Scientist: The target is a PemK/MazF family toxin, the toxin half of a toxin-antitoxin system, from Actinomycetota. The sequence may be just one domain of it. The binder is a minibinder of 86 residues.
Target: MPANRRGDCLERRGDRRHDRRGALVTPAQGDIWWAEAEDRRRPVLVVTRDEAVPVLGRILVAPVTRTVRGIPTEMPLDAADGLPQPCAASFDNLQPIRKSFLTDRLGSIRHRRYEICAALEALADC
Starting binder: SREIEERIGRAMRKLVERIAEAIRTSPEEEAKRRISEAVLEVYREFEDEIDFVRVLLIALNIAANNPEAALRYAERYLREFEAELQ

Predicted starting complex, target first:
């Protein structure tokens, strides 16, 4: 991997002051982000509705894992969704996370928002 | 601790009652607003109780589209929570 400053995404993110239009991206429902955990980074799917995100200190995310169990509380994801290999967002492991733990947006599955809502409602019917 | 668990149980029971009343006494869009407000009030009181915050945020997101499903979720959690305190 080149060590030059051009290939370092951190440097470009540090230059957000150059974009006066608010270069910071607010998490939105359906977004897939890298989330920094204490001992590792992992992808997460944002499930909190857009209207609630600004007023919450923590938002709800579904962890994205490479182990796909084929259970009803998973949403399968793949390269079309911005992930390098098949994986699943796990709605049986929803987690509150601080917005500041979201570091890089990988993609979005906003076109699949109906599936997110259906998975959330399925948690109620058990 | 036992004190925190008892406070959570009381808060959750009150929240379930508030959700049910909002559904019974309001048109659906008003019920969604009332439920969101009630859940957020409890959330602010218990911000450090991460397992309970998880439940509150789940209920909040369900209620945004389906108040009756949010009630079923909250009622199930309360039953399971109280059973474990036995």
């Amino acid at each position: 991997m080149p060590a030059n400053r051009r290939g370092d995404c951190l440097e470009r993110r540090g230059d957000r002051r150059h974009d006066r239009r608010g270069a910071l991206v607010t998490p939105a429902q359906g977004d897939i982000w890298w989330a920094e955990a204490e001992d590792r980074r992992r992808p997460v799917l944002v499930v909190t509705r857009d209207e609630a995100v600004p007023v919450l200190g923590r938002i709800l995310v579904a962890p994205v894992t490479r182990t796909v169990r084929g259970i009803p509380t998973e949403m399968p994801l793949d390269a079309a969704d911005g992930l390098p290999q098949p994986c699943a967002a796990s709605f049986d492991n929803l987690q509150p996370i601080r917005k500041s733990f979201l570091t890089d947006r990988l993609g979005s599955i906003r076109h699949r928002r109906y599936e997110i809502c259906a998975a959330l409602e399925a948690l109620a019917d058990c | 601790s036992r004190e925190i668990e008892e406070r959570i149980g009381r808060a959750m029971r009150k929240l379930v009652e508030r959700i049910a009343e909002a559904i019974r006494t309001s048109p659906e869009e008003e019920a969604k607003r009332r439920i969101s407000e009630a859940v957020l009030e409890v959330y602010r009181e218990f911000e450090d109780e991460i397992d309970f915050v998880r439940v509150l945020l789940i209920a909040l997101n369900i209620a945004a589209n389906n108040p009756e499903a949010a009630l079923r979720y909250a009622e199930r959690y309360l039953r399971e929570f109280e059973a474990e305190l036995q």
How does the starting design sit?

Colleague: Mostly through helix 3, with helix 2 and helix 4 at either end. All of this is computed, not measured: the structures are models, and every verdict on binding is a prediction drawn from a modelled interface score. In the model, the binder's I50, V53, L57 and I58 lie against a target patch made of L56, R58, I59, L60, L94 and P96. Y43, on helix 2, hydrogen-bonds to the backbone of the target's G57 and R58. Further along, I62 meets the target's L120 and N65 meets C117. On helix 4, R72 forms a salt bridge with D125, and R76 hydrogen-bonds to the backbone of L123.

Scientist: Take A59→L + L60→A + N65→I, all on helix 3. Does this trio do anything to binding at all?

Colleague: Yes, it is predicted to strengthen it, so this design becomes the parent. Position 59 has no lasting target contact before or after, and L60 gives up only a marginal one. The visible change is at 65: N65 touches the target's C117, while I65 reaches C117, L120 and E121. A greasy side chain probably suits that mostly nonpolar spot better than a polar one, though the three replacements aren't separated.

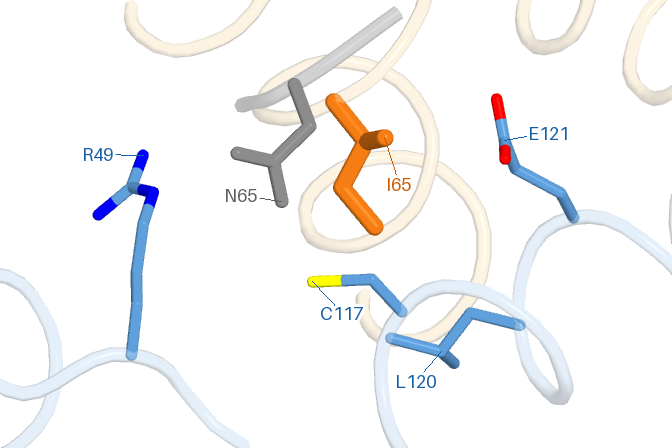
Close-up of N65→I, with the old side chain in gray, the new one in orange and the target's R49, C117, L120 and E121 in blue. The close-ups each come from a single predicted structure, whose polar contacts are dashed; the text counts only contacts that most of the models share.

Scientist: Now I62→E + I65→L on helix 3, plus R72→M on helix 4. Does that variant gain or lose affinity for the target?

Colleague: It loses affinity by a wide margin, according to the prediction, and the parent stays. In the parent, I62 rests against the target's L120 and A124, I65 covers C117, L120 and E121, and R72 pairs with D125. The variant has no reliable modelled placement, so its new contacts can't be read. A charged E62 facing L120 and A124 is a plausible culprit, but the blame can't be divided.

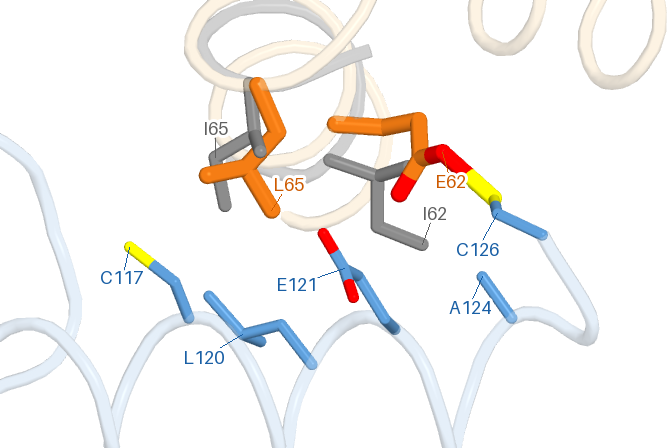
Close-up of I62→E and I65→L beside the target's C117, L120, E121, A124 and C126.

Scientist: R54→L, in the middle of helix 3. Is it a stronger or weaker binder than the parent?

Colleague: Weaker, by prediction, so R54 stays. Its side chain hydrogen-bonds to the backbone of the target's L94 and also lies along P96. L54 touches L94, Q95 and P96, so nonpolar contact survives. What leucine can't offer is a hydrogen bond, and that is the likely cost.

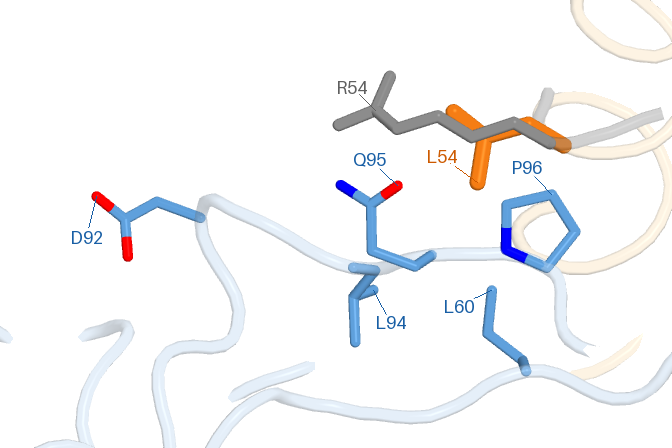
Close-up of R54→L with the target's L60, D92, L94, Q95 and P96.

Scientist: A69→I, on helix 4. What is the expected binding outcome?

Colleague: Probably unchanged binding, and the parent is kept. A69 has only a marginal contact with the target's A124, whereas the bulkier I69 reaches E121. The binder's I58 also picks up L123, but N66 loses its hydrogen bond to E121. Those gains and that loss may simply cancel.

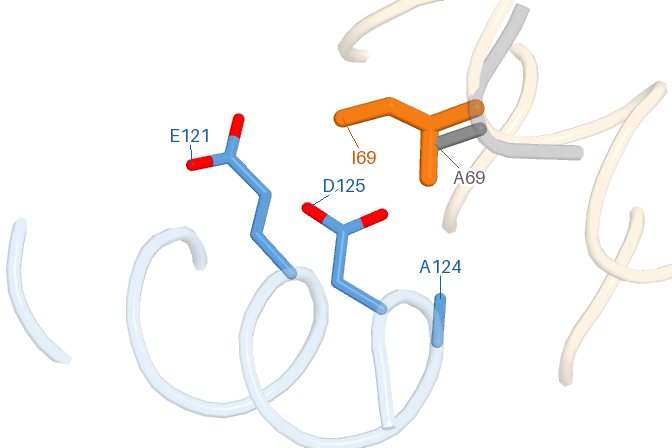
Close-up of A69→I near the target's E121, A124 and D125.

Scientist: R72→N, also on helix 4. Does it do anything to binding?

Colleague: Yes, it weakens it in the prediction, and R72 remains. R72 forms a salt bridge with the target's D125. N72 instead hydrogen-bonds to the backbone of A124. Asparagine has no charge to set against D125, and the new hydrogen bond doesn't seem to make up for that.

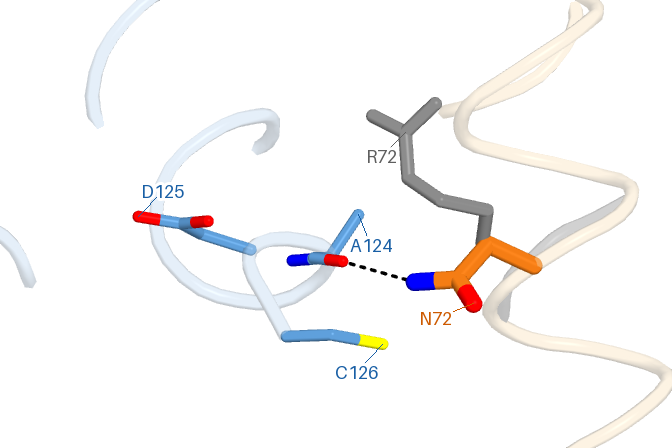
Close-up of R72→N with the target's A124, D125 and C126.

Scientist: Next, R54→D + I62→Y + R76→N, two on helix 3 and one on helix 4. Does this one gain or lose affinity?

Colleague: It loses affinity, and heavily, in the prediction; the parent stands. Here R54 holds the backbone of the target's L94, I62 sits against L120 and A124, and R76 hydrogen-bonds to the backbone of L123, A124 and C126. The variant's own pose is too uncertain to interpret. Two long arginines are lost at once, which may matter, but no single replacement can be blamed.

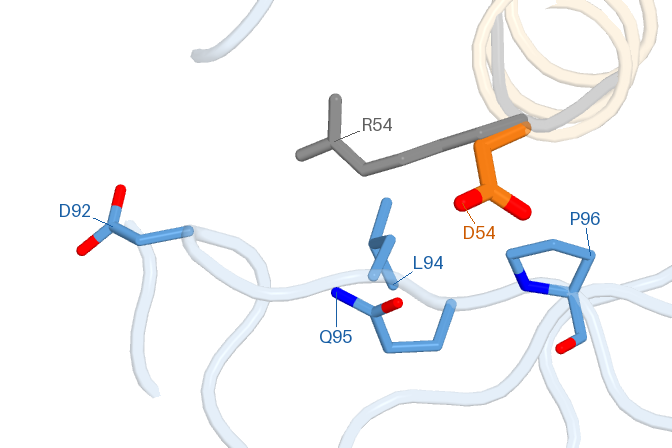
Close-up of R54→D, laid onto the earlier design's pose, with the target's D92, L94, Q95 and P96.

Scientist: L57→E, on helix 3. Stronger or weaker than the parent?

Colleague: Much weaker, by prediction, so L57 stays. It nestles among the target's R58, I59, L60 and P96. No trustworthy pose comes out for E57. This is a lone replacement, so the loss does belong to it, and the likely reason is that a charged group is poorly suited to such a greasy pocket.

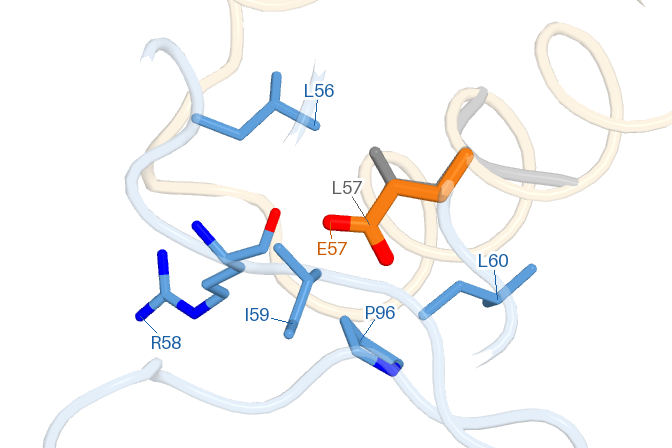
Close-up of L57→E, laid onto the earlier design's pose, with the target's L56, R58, I59, L60 and P96.

Scientist: What is the expected outcome of Y43→E on helix 2, I58→F on helix 3 and R76→G on helix 4, made together?

Colleague: Probably much diminished binding, and the parent is retained. Y43 touches the target's L56 and hydrogen-bonds to the backbone of G57 and R58. I58 sits on L60 and L94, and R76 holds the backbone near the target's C-terminal end. The model can't place the variant with confidence. Glycine has no side chain to replace R76's hydrogen bonds, but how much each replacement costs is unknown.

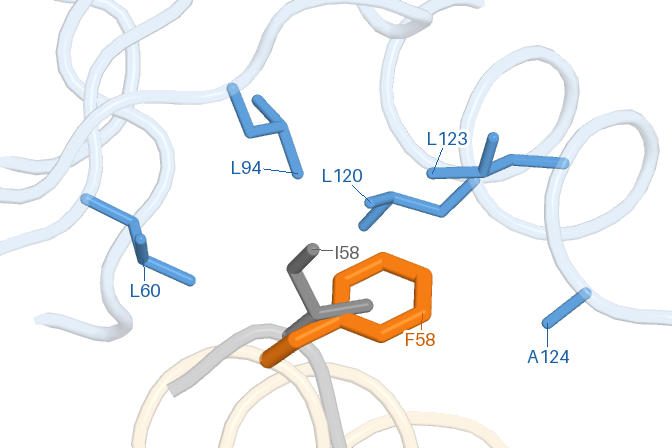
Close-up of I58→F with the target's L60, L94, L120, L123 and A124.

Scientist: I50→E, near the start of helix 3. Does it affect binding at all?

Colleague: Yes, it is predicted to weaken it, and I50 is kept. I50 lies against the target's R58, while E50 finds no lasting partner. Y43 also loses its hydrogen bond to the backbone of R58. Opposite charges might have been expected to pair here, but the model shows no salt bridge, so lost contact is the likelier explanation.

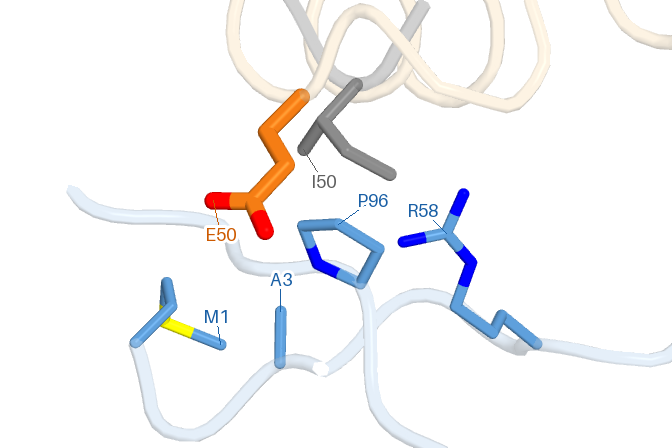
Close-up of I50→E with the target's M1, A3, R58 and P96.

Scientist: I65→D, on helix 3. Does it gain or lose affinity?

Colleague: It loses a great deal of affinity, by prediction, so the parent holds. I65 covers the target's C117, L120 and E121. D65 gives that up for a salt bridge with R49, and I50 gains contact with P96. The likely lesson is that one salt bridge doesn't repay the loss of nonpolar contact here.

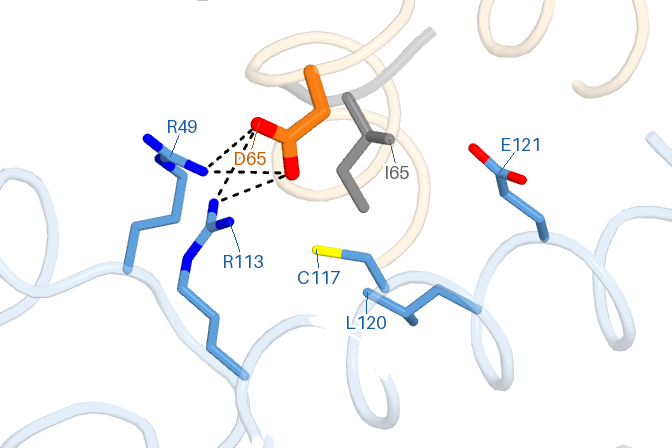
Close-up of I65→D with the target's R49, R113, C117, L120 and E121.

Scientist: I62→V, one turn back on the same helix. Stronger or weaker?

Colleague: Neither; it is predicted to be about on par, and the parent is unchanged. V62 still touches the target's L120 and A124, as I62 does, and I58 adds contact with L123. Valine is only slightly smaller and just as nonpolar, which probably explains the tie.

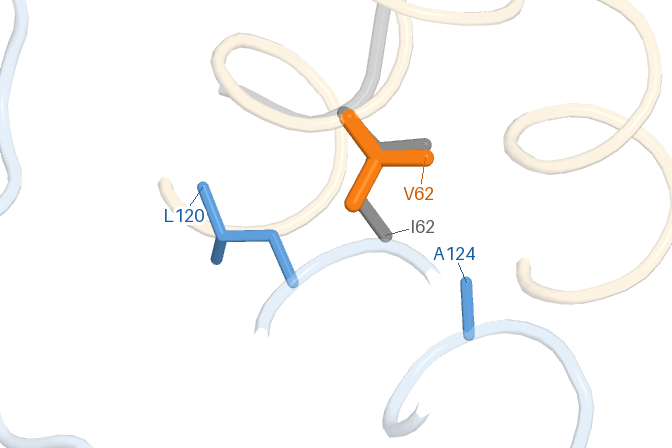
Close-up of I62→V with the target's L120 and A124.

Scientist: E47→R, in the loop before helix 3. What is the expected outcome?

Colleague: Probably much diminished binding, so E47 stays. The backbone of E47, not its side chain, hydrogen-bonds to the target's R58. R47 keeps no steady contact. Putting a positive charge near R58 may cause repulsion, though losing one hydrogen bond hardly accounts for so large a drop.

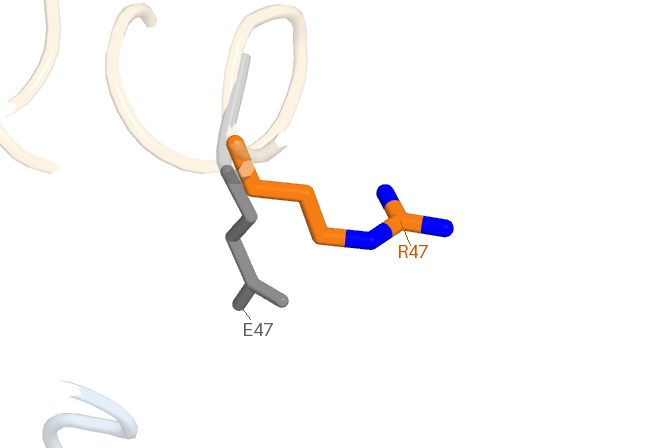
Close-up of E47→R, with no target residue close enough to be drawn.

Scientist: I62→L, back on helix 3. Does that do anything to binding?

Colleague: Yes, it is predicted to strengthen it, and this design becomes the parent. L62 keeps the target's L120 but no longer registers against A124. Elsewhere, R54 gains contact with L94, and N61 hydrogen-bonds to the backbone of V47. Leucine is as greasy as isoleucine but shaped differently, so the benefit may come from a small resettling of the helix; the contacts don't settle it.

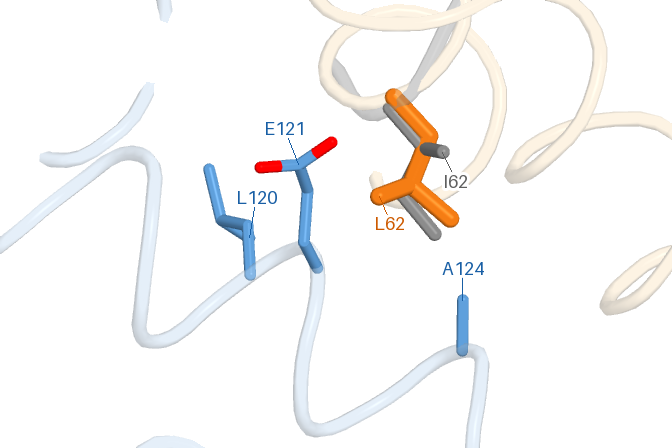
Close-up of I62→L with the target's L120, E121 and A124.

Scientist: Y43→K on helix 2, A64→K on helix 3 and N66→Y in the loop after it. Does this trio gain or lose affinity?

Colleague: It loses affinity, by a large predicted margin, and the parent stays. Y43 touches the target's L56 and hydrogen-bonds to the backbone of G57 and R58, A64 sits against R49, and N66 hydrogen-bonds to E121. The variant yields no dependable pose. Two added lysines near the target's R49 and R58 could meet like charge, but the three effects can't be untangled.

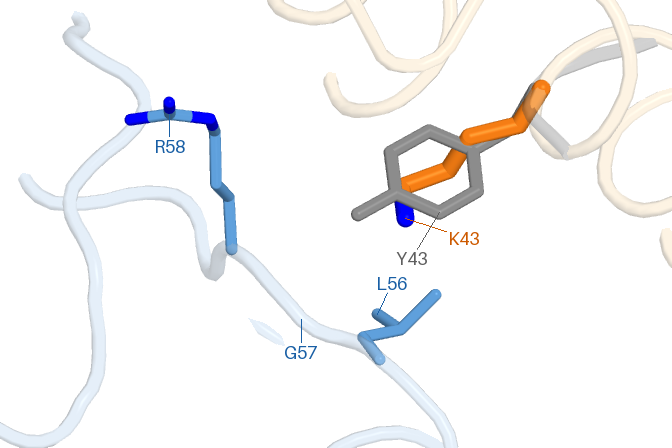
Close-up of Y43→K, laid onto the earlier design's pose, with the target's L56, G57 and R58.

Scientist: I50→V, on helix 3. Stronger or weaker than the parent?

Colleague: Neither, in the prediction, so I50 remains. I50 rests on the target's R58, while the smaller V50 makes only glancing contact with R58 and P96. R54 also loses its contact with L94. The side chain remains nonpolar, which may be enough at this spot.

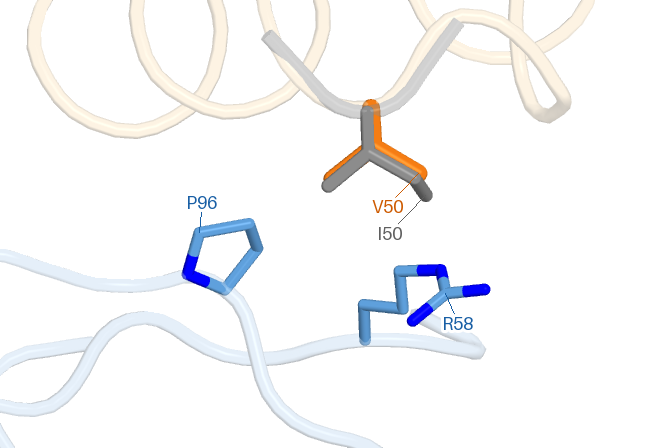
Close-up of I50→V with the target's R58 and P96.

Scientist: N61→E, on the same helix. What is the expected outcome?

Colleague: Probably improved binding, and this design is the new parent. N61 touches the target's V47 and L120 and hydrogen-bonds to the backbone of V47. E61 meets V47, T48, R49 and L120, hydrogen-bonds to the backbone of R49 and forms a salt bridge with its side chain. Negative against positive is the likely gain.

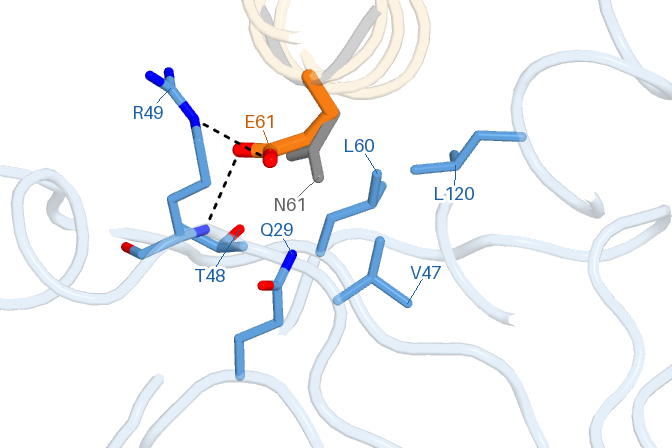
Close-up of N61→E with the target's Q29, V47, T48, R49, L60 and L120.

Scientist: V53→M + I58→R + A60→G, all on helix 3. Does the combination do anything to binding?

Colleague: Yes, it is predicted to weaken it severely, and the parent stays. V53 sits on the target's P96, I58 on L60, L94 and L123, and A60 only grazes R49. The variant can't be placed reliably. A charged R58 in the binder would face three leucines, a plausible problem, but the replacements aren't tested apart.

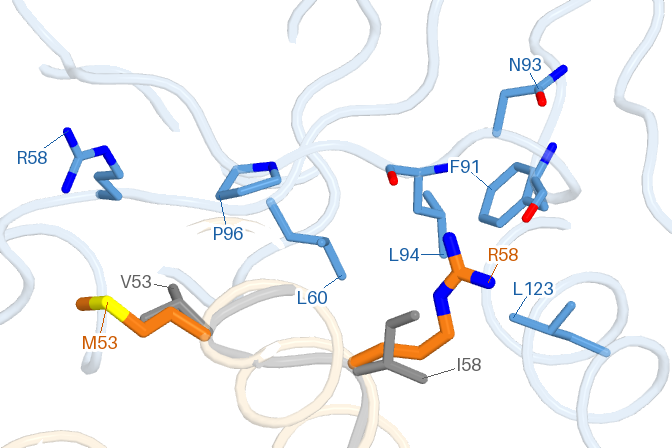
Close-up of V53→M and I58→R, laid onto the earlier design's pose, with the target's R58, L60, F91, N93, L94, P96 and L123.

Scientist: And F81→V, towards the end of helix 4. Does it gain or lose affinity?

Colleague: Neither; predicted affinity is unchanged, and F81 is kept. Neither F81 nor V81 has a steady target contact, so there is little at the interface for the replacement to alter.

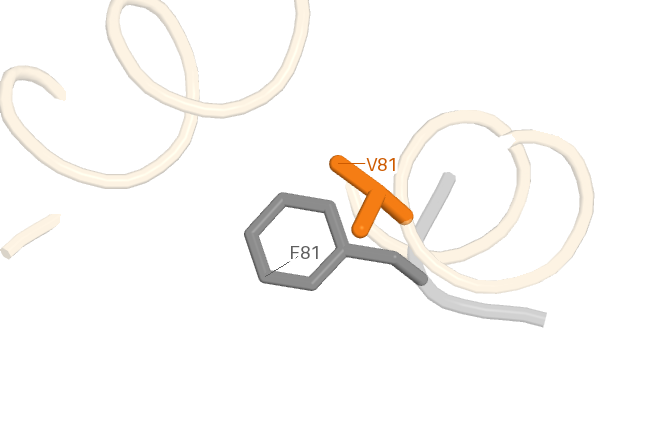
Close-up of F81→V, with no target residue close enough to be drawn.

Scientist: So which design is best overall?

Colleague: The N61→E parent. It carries A59→L, L60→A, N65→I, I62→L and N61→E, and is predicted to bind far better than the start.
Best design: SREIEERIGRAMRKLVERIAEAIRTSPEEEAKRRISEAVLEVYREFEDEIDFVRVLLILAELAAINPEAALRYAERYLREFEAELQ

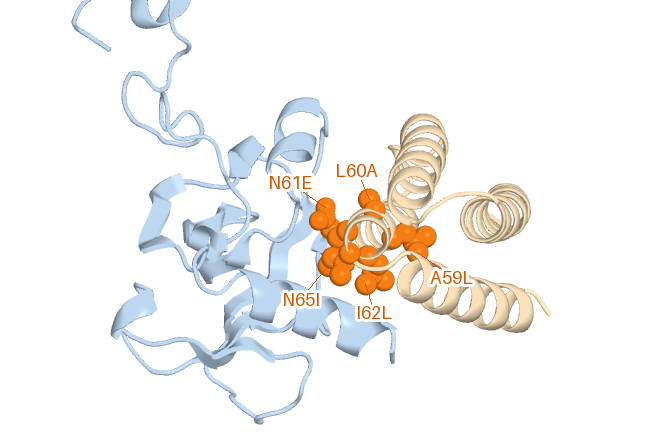
The whole final complex, with the target in pale blue, the binder in pale orange and the side chains that differ from the start as orange spheres.

Scientist: What does this target want from a binder?

Colleague: The predictions favor a greasy stripe along helix 3, framed by polar groups. L57 should stay nonpolar, as glutamate there is very costly. I50 tolerates valine but not glutamate. At 62, leucine comes out ahead of isoleucine and valine. At 65, isoleucine suits the patch around C117 and L120, and aspartate fails badly despite its salt bridge. V53 and I58 also sit on nonpolar surface, but they change only in groups, so their own needs are less certain.

Around that stripe, charge helps where it has a partner: E61 with the target's R49, R72 with D125. R54 is better as arginine than leucine, probably for its hydrogen bond to the target's backbone. Y43 and R76 make similar backbone bonds and look worth keeping, though they too change only in company. Avoid charges inside the greasy stripe, and avoid arginine at 47, even if the reason there is unclear.